Student: The target is an isochorismatase-like domain-containing protein from Bacilli: MGNTALIIIDLQIGVQPENVPLYNLANVLNGVNQRIRLFREKNNPIIFVQHNDSDLVLNSPDWKLFSELDVKDTDIYINKTHANSFFQTDLNEQLRKLNINKLEICGAQTEYCVDTTIRMAHGLGYKLFMKKGLTTTLNSELLGAKTIIEHHENLWNNRFLTFL

The starting binder is a nanobody: EVQLVESGGGLVQAGGSLRLSCAASGSTLSDNANGWYRQAPGKQRVVVASIDSSGSANYSNSVKGRFTISRDNAKNTVYLQMNSLKPEDTAVYYCWLLTLDGDEYWGQGTQVTVSS

How does it sit?

Tutor: Every structure and binding effect here is computed, not measured. Numbering is sequential along each chain, not by an antibody scheme. The binder's CDR2 meets the target's C-terminal end: Ser53 hydrogen-bonds to target Leu164 and Lys131, and Asp52 forms a salt bridge with target Lys132. In CDR3, Trp96 and Leu98 cover a patch made of target Phe129, Thr162 and Leu164, while Asp101 and Glu104 pair with target Lys42 and Lys127.

Student: What happens with D52T and S53K, at the residues holding target Lys132, Lys131 and Leu164?

Tutor: Computed binding goes down sharply, and no reliable pose emerges. Removing an acid and adding a lysine beside target lysines probably hurts, though the edits cannot be separated.

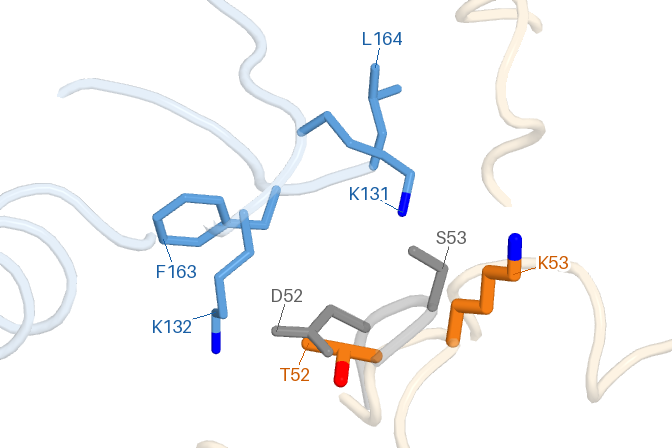
D52T and S53K overlaid on the earlier pose near target Lys131, Lys132 and Leu164, with old side chains gray, new ones orange and target residues blue. In every panel, a dashed line is a polar contact in that particular model; the text follows the consensus of the predictions, so the two can differ.

Student: And S54R? Binder Ser54 only grazes target Lys132.

Tutor: The predicted effect is strongly negative, leaving the pose uncertain. A bulky cation may be unwelcome beside that lysine.

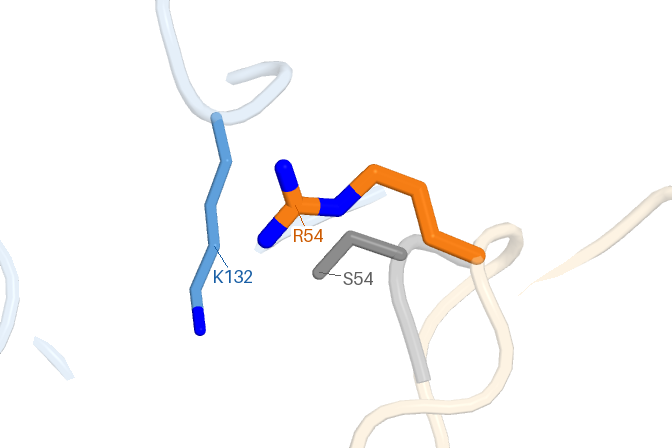
S54R beside target Lys132.

Student: What about T99V, where the binder's threonine brushes target Leu164?

Tutor: This variant is expected to be a weaker binder. Valine makes the same faint contact, while binder Leu100 loses target Lys131 and binder Gly102 gains a backbone hydrogen bond to target Lys102. These shifts do not clearly explain the loss.

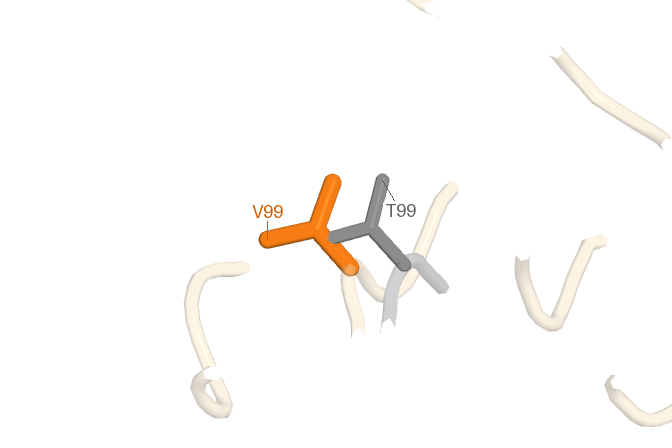
T99V, with no target residue close enough to draw.

Student: Binder Gly102 hardly reaches target Met1 and Leu164. What does G102D do?

Tutor: The modelled interface improves, and this variant becomes the incumbent, the best design so far. Asp102 rests against target Thr4, Glu104 and Phe129, with a backbone hydrogen bond to target Lys102. Filling empty space seems to outweigh the like charge of that glutamate. Binder Asp103 also takes over the salt bridge to target Lys42 from Asp101.

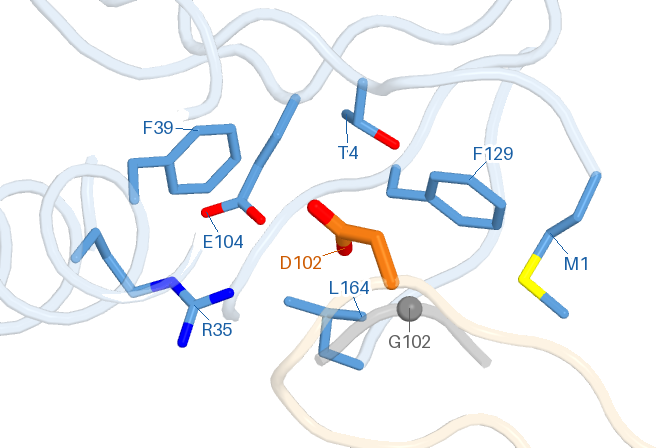
G102D among target Thr4, Glu104 and Phe129.

Student: How about S56G with D101N? Binder Ser56 now skims target Lys132, and Asp101 leans on target Lys42.

Tutor: The pair is expected to reduce affinity greatly, and it has no dependable pose. This variant alone cannot say which edit matters.

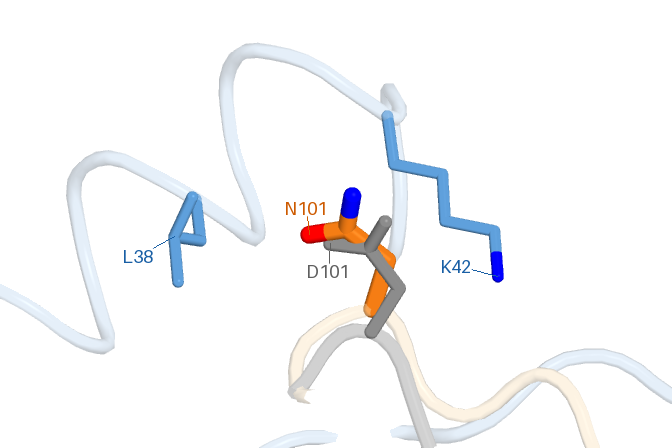
D101N overlaid on the earlier pose near target Leu38 and Lys42.

Student: Then D101N by itself, at that same contact with Lys42?

Tutor: Computed binding falls steeply, again without a trustworthy pose. This edit is enough for the loss in this background, though the contacts do not reveal why.

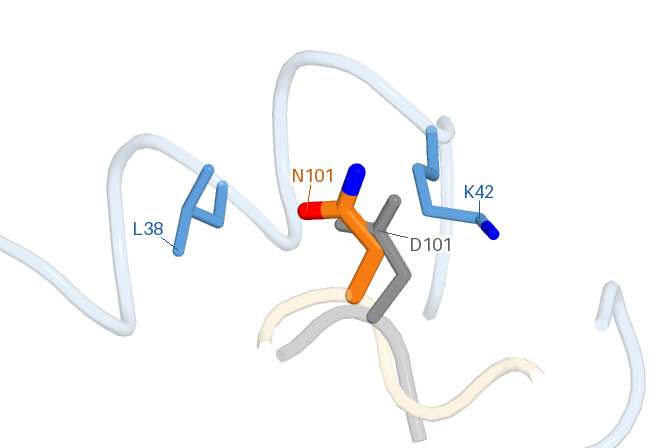
D101N near target Leu38 and Lys42.

Student: Binder Leu100 lies against target Lys131 and makes a backbone hydrogen bond to target Arg35. What of L100Q?

Tutor: The predicted effect is positive, so Gln100 joins Asp102 in the incumbent. It keeps the Arg35 bond, hydrogen-bonds to Lys131 and touches target Leu164, while binder Ser50 gains a hydrogen bond to target Asn158. Glutamine likely suits this mixed site because its stem can pack while its amide accepts a bond from lysine.

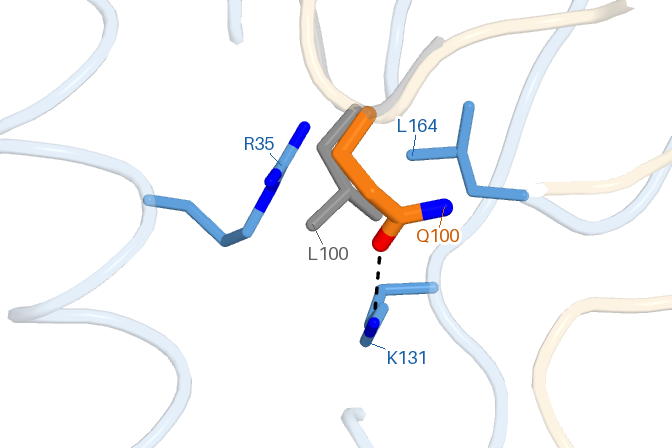
L100Q among target Arg35, Lys131 and Leu164.

Student: Binder Asp101 now has a backbone hydrogen bond to target Lys42 as well as packing there. Does D101T matter?

Tutor: The predicted effect is neutral, and the incumbent stays. Threonine gives up that bond but nestles against target Leu38 and Lys42, perhaps an even trade.

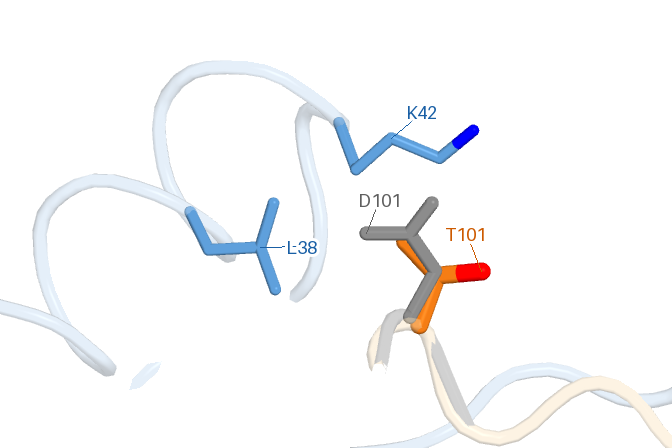
D101T against target Leu38 and Lys42.

Student: And D101N at that Lys42 contact, now with Gln100 present?

Tutor: Computed binding is about level, so Asp101 remains. Asparagine only grazes target Leu38 and Lys42. Since the same edit is so costly beside Leu100, Gln100 may make the loop less dependent on its neighbor.

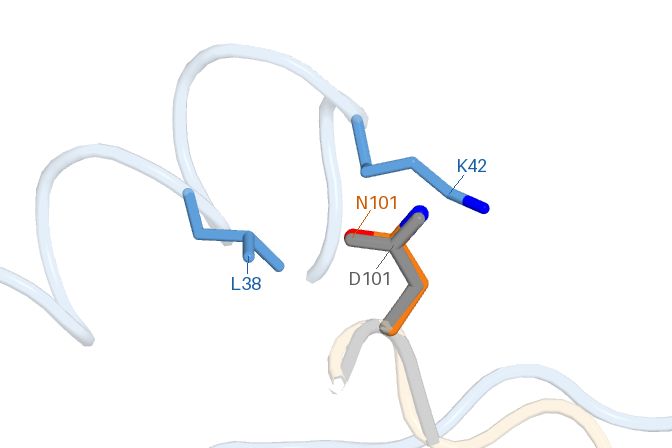
D101N beside target Leu38 and Lys42.

Student: What about S56G alone, given the binder serine's faint contact with target Lys132?

Tutor: The modelled interface is about as good, and the edit is not kept. Glycine has no lasting contact with the target, suggesting the serine contributes little.

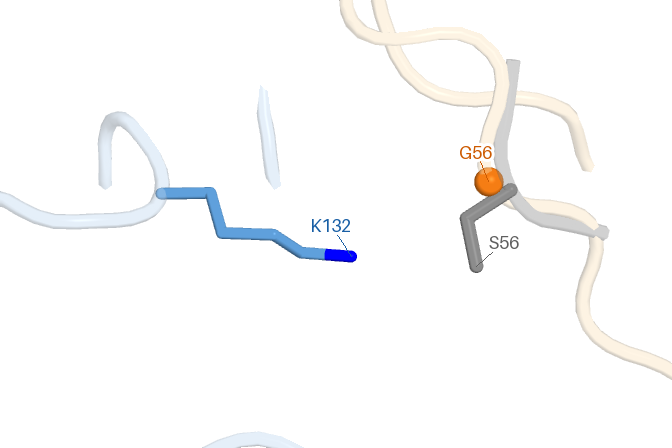
S56G near target Lys132.

Student: Binder Ser54 also brushes Lys132. How does S54D fare?

Tutor: It is expected to reduce affinity. Aspartate forms no salt bridge, still only skimming the lysine, and binder Ser50 loses its bond to target Asn158. With both charges disfavored here, the loop may need a small neutral residue.

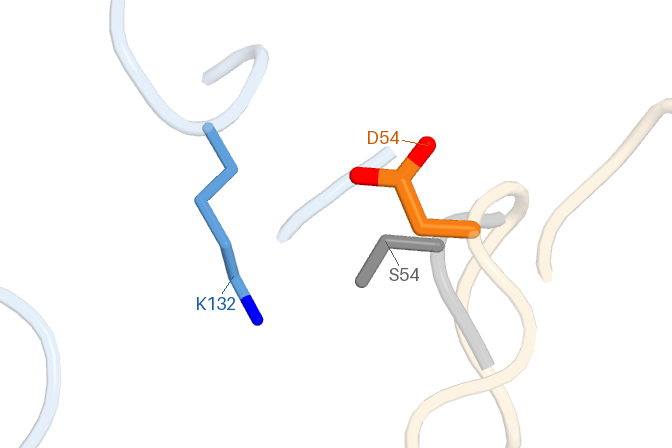
S54D near target Lys132.

Student: Binder Asp102 sits against target Thr4, Phe129 and the like-charged Glu104. What comes of D102S?

Tutor: Predicted affinity hardly moves, and the incumbent stands. Serine hydrogen-bonds to Thr4, keeps Phe129 and makes a backbone bond to target Lys102, while binder Asp101 trades target Lys42 for Met1. Position 102 apparently does not need a charge.

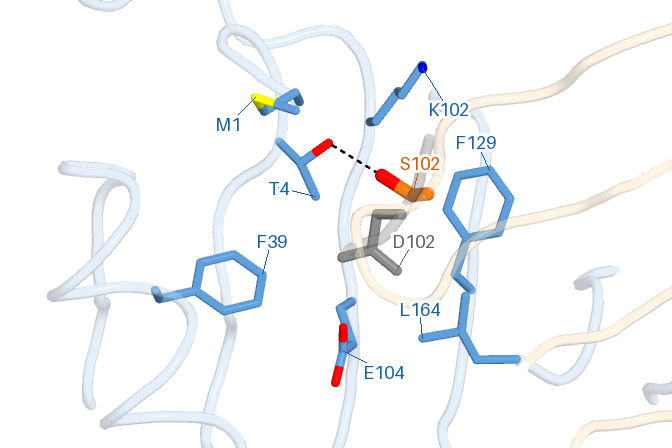
D102S among target Thr4, Lys102, Glu104 and Phe129.

Student: What about L98Y with Q100V? Binder Leu98 covers target Phe129, Thr162 and Leu164, and Gln100 engages Arg35, Lys131 and Leu164.

Tutor: The modelled interface deteriorates badly, with no credible pose. Tyrosine may crowd the patch, and valine cannot bond to Lys131 through its side chain. Either or both could be responsible.

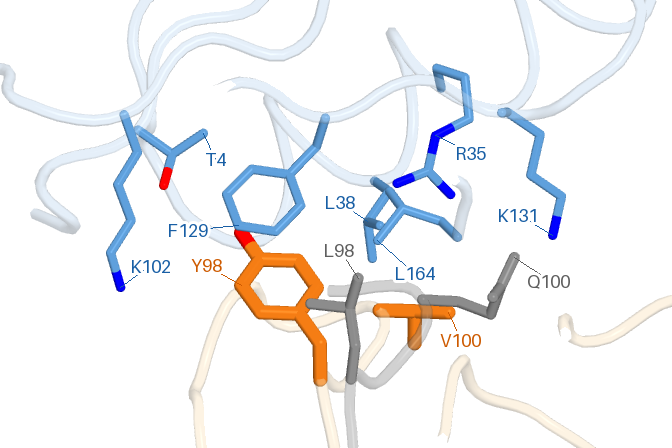
L98Y and Q100V near target Arg35, Phe129, Lys131 and Leu164.

Student: And S53N? That binder serine hydrogen-bonds to the backbone of target Leu164, partly through its own backbone.

Tutor: This is expected to be a much weaker binder, and its placement is unresolved. Such close backbone pairing probably leaves little room for a larger side chain, which would also fit the earlier variant carrying lysine here.

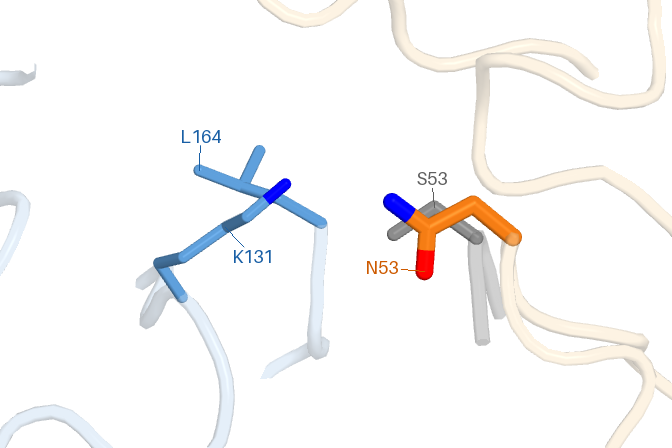
S53N overlaid on the earlier pose near target Lys131 and Leu164.

Student: What do S56D and D102T do together? Binder Ser56 grazes target Lys132, and Asp102 lies on target Thr4, Glu104 and Phe129.

Tutor: Computed binding goes up, and both enter the incumbent. Asp56 forms a salt bridge with Lys132. Thr102 hydrogen-bonds to Thr4, packs against it, Phe129 and target Leu164, and makes a backbone bond to target Lys102. Charge pairing and a snugger fit are both plausible causes, but neither edit is isolated.

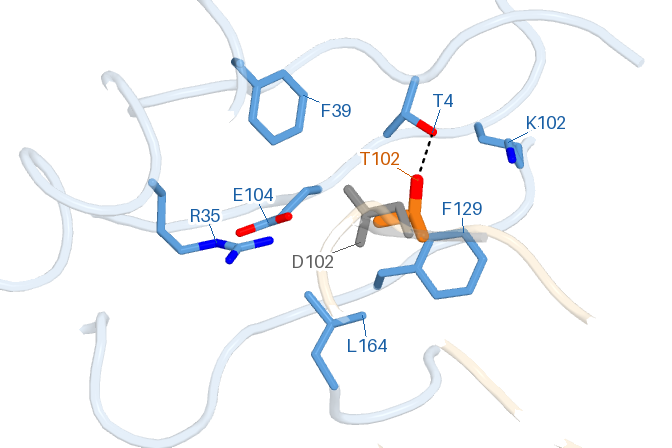
D102T among target Thr4, Lys102, Phe129 and Leu164.

Student: How about N34V with D101E? Binder Asn34, in CDR1, has no persistent target contact, and Asp101 now forms a salt bridge with target Lys42.

Tutor: Affinity is expected to stay much the same, so neither is kept. Val34 also stays clear of the target. Glu101 lies against target Leu38 and Lys42 without the salt bridge, and binder Asp52 loses a contact with target Phe163. The added packing may offset these losses.

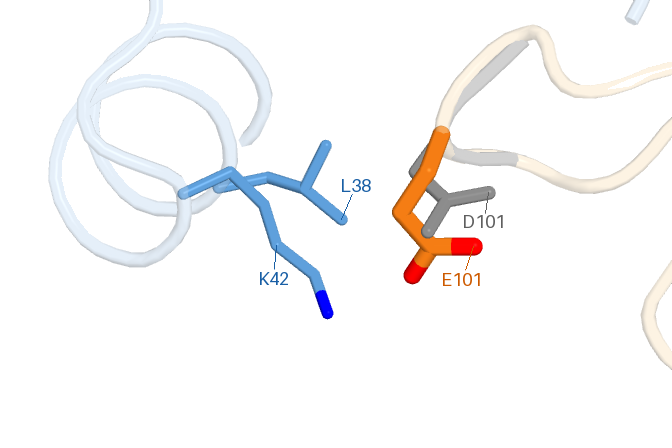
D101E against target Leu38 and Lys42.

Student: And D52E with L98M? Binder Asp52 pairs with target Lys132 and touches Phe163, while Leu98 covers target Phe129, Thr162 and Leu164.

Tutor: The predicted effect is heavily negative. Yet both new residues keep those partners, and binder Asn58 merely moves its hydrogen bond from target Asn158 to Asn157. The contacts do not explain the drop. Longer, more flexible side chains may fit less well, but neither can be singled out.

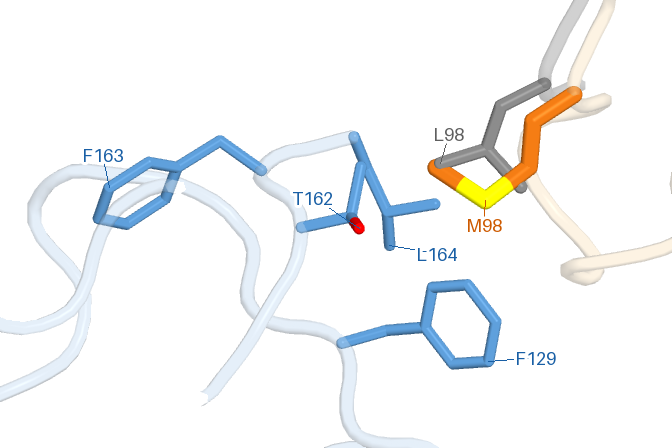
L98M against target Phe129, Thr162 and Leu164.

Student: What about D101E alone, replacing the aspartate that pairs with target Lys42?

Tutor: Computed binding is essentially unchanged, and the incumbent holds. Glu101 packs against Lys42 with a backbone hydrogen bond, while binder Asp103 picks up the salt bridge, which may compensate.

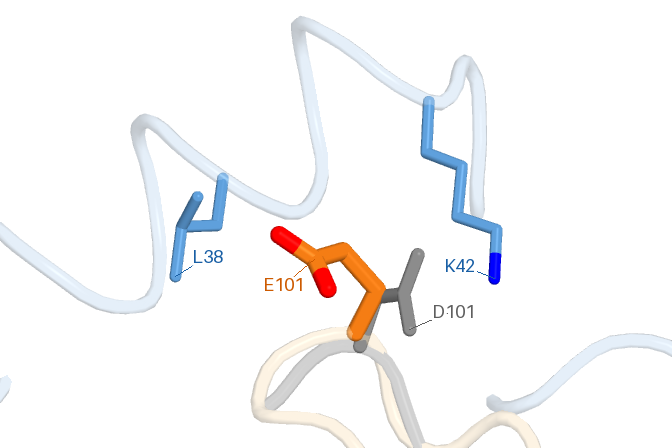
D101E near target Leu38 and Lys42.

Student: Which design comes out best overall?

Tutor: The one carrying S56D, L100Q and G102T relative to the start. It has a confidently modelled interface and is expected to be a much stronger binder: EVQLVESGGGLVQAGGSLRLSCAASGSTLSDNANGWYRQAPGKQRVVVASIDSSGDANYSNSVKGRFTISRDNAKNTVYLQMNSLKPEDTAVYYCWLLTQDTDEYWGQGTQVTVSS

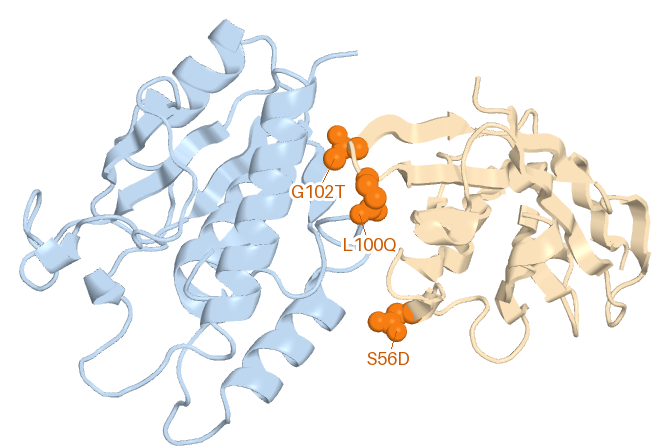
The final complex, with the target pale blue, the binder pale orange and side chains that differ from the start as orange spheres.

Student: So what does this target want from a binder?

Tutor: The predictions favor a hydrophobic center ringed by polar partners for the target's lysines. At the center, binder Trp96 and Leu98 cover the patch of target Phe129, Thr162 and Leu164, and little Ser53 pairs with the Leu164 backbone. Around it, the best design has aspartates at binder 52 and 56 for target Lys132, glutamine at 100 for target Lys131, and a compact side chain such as threonine at 102 against target Thr4 and Phe129. Binder position 101 tolerates several residues once Gln100 is present.

The predictions disfavor enlarging binder Ser53, putting either charge at 54, and valine at 99. Replacing Asp52 or Leu98 also looks risky, although that evidence comes only from paired edits.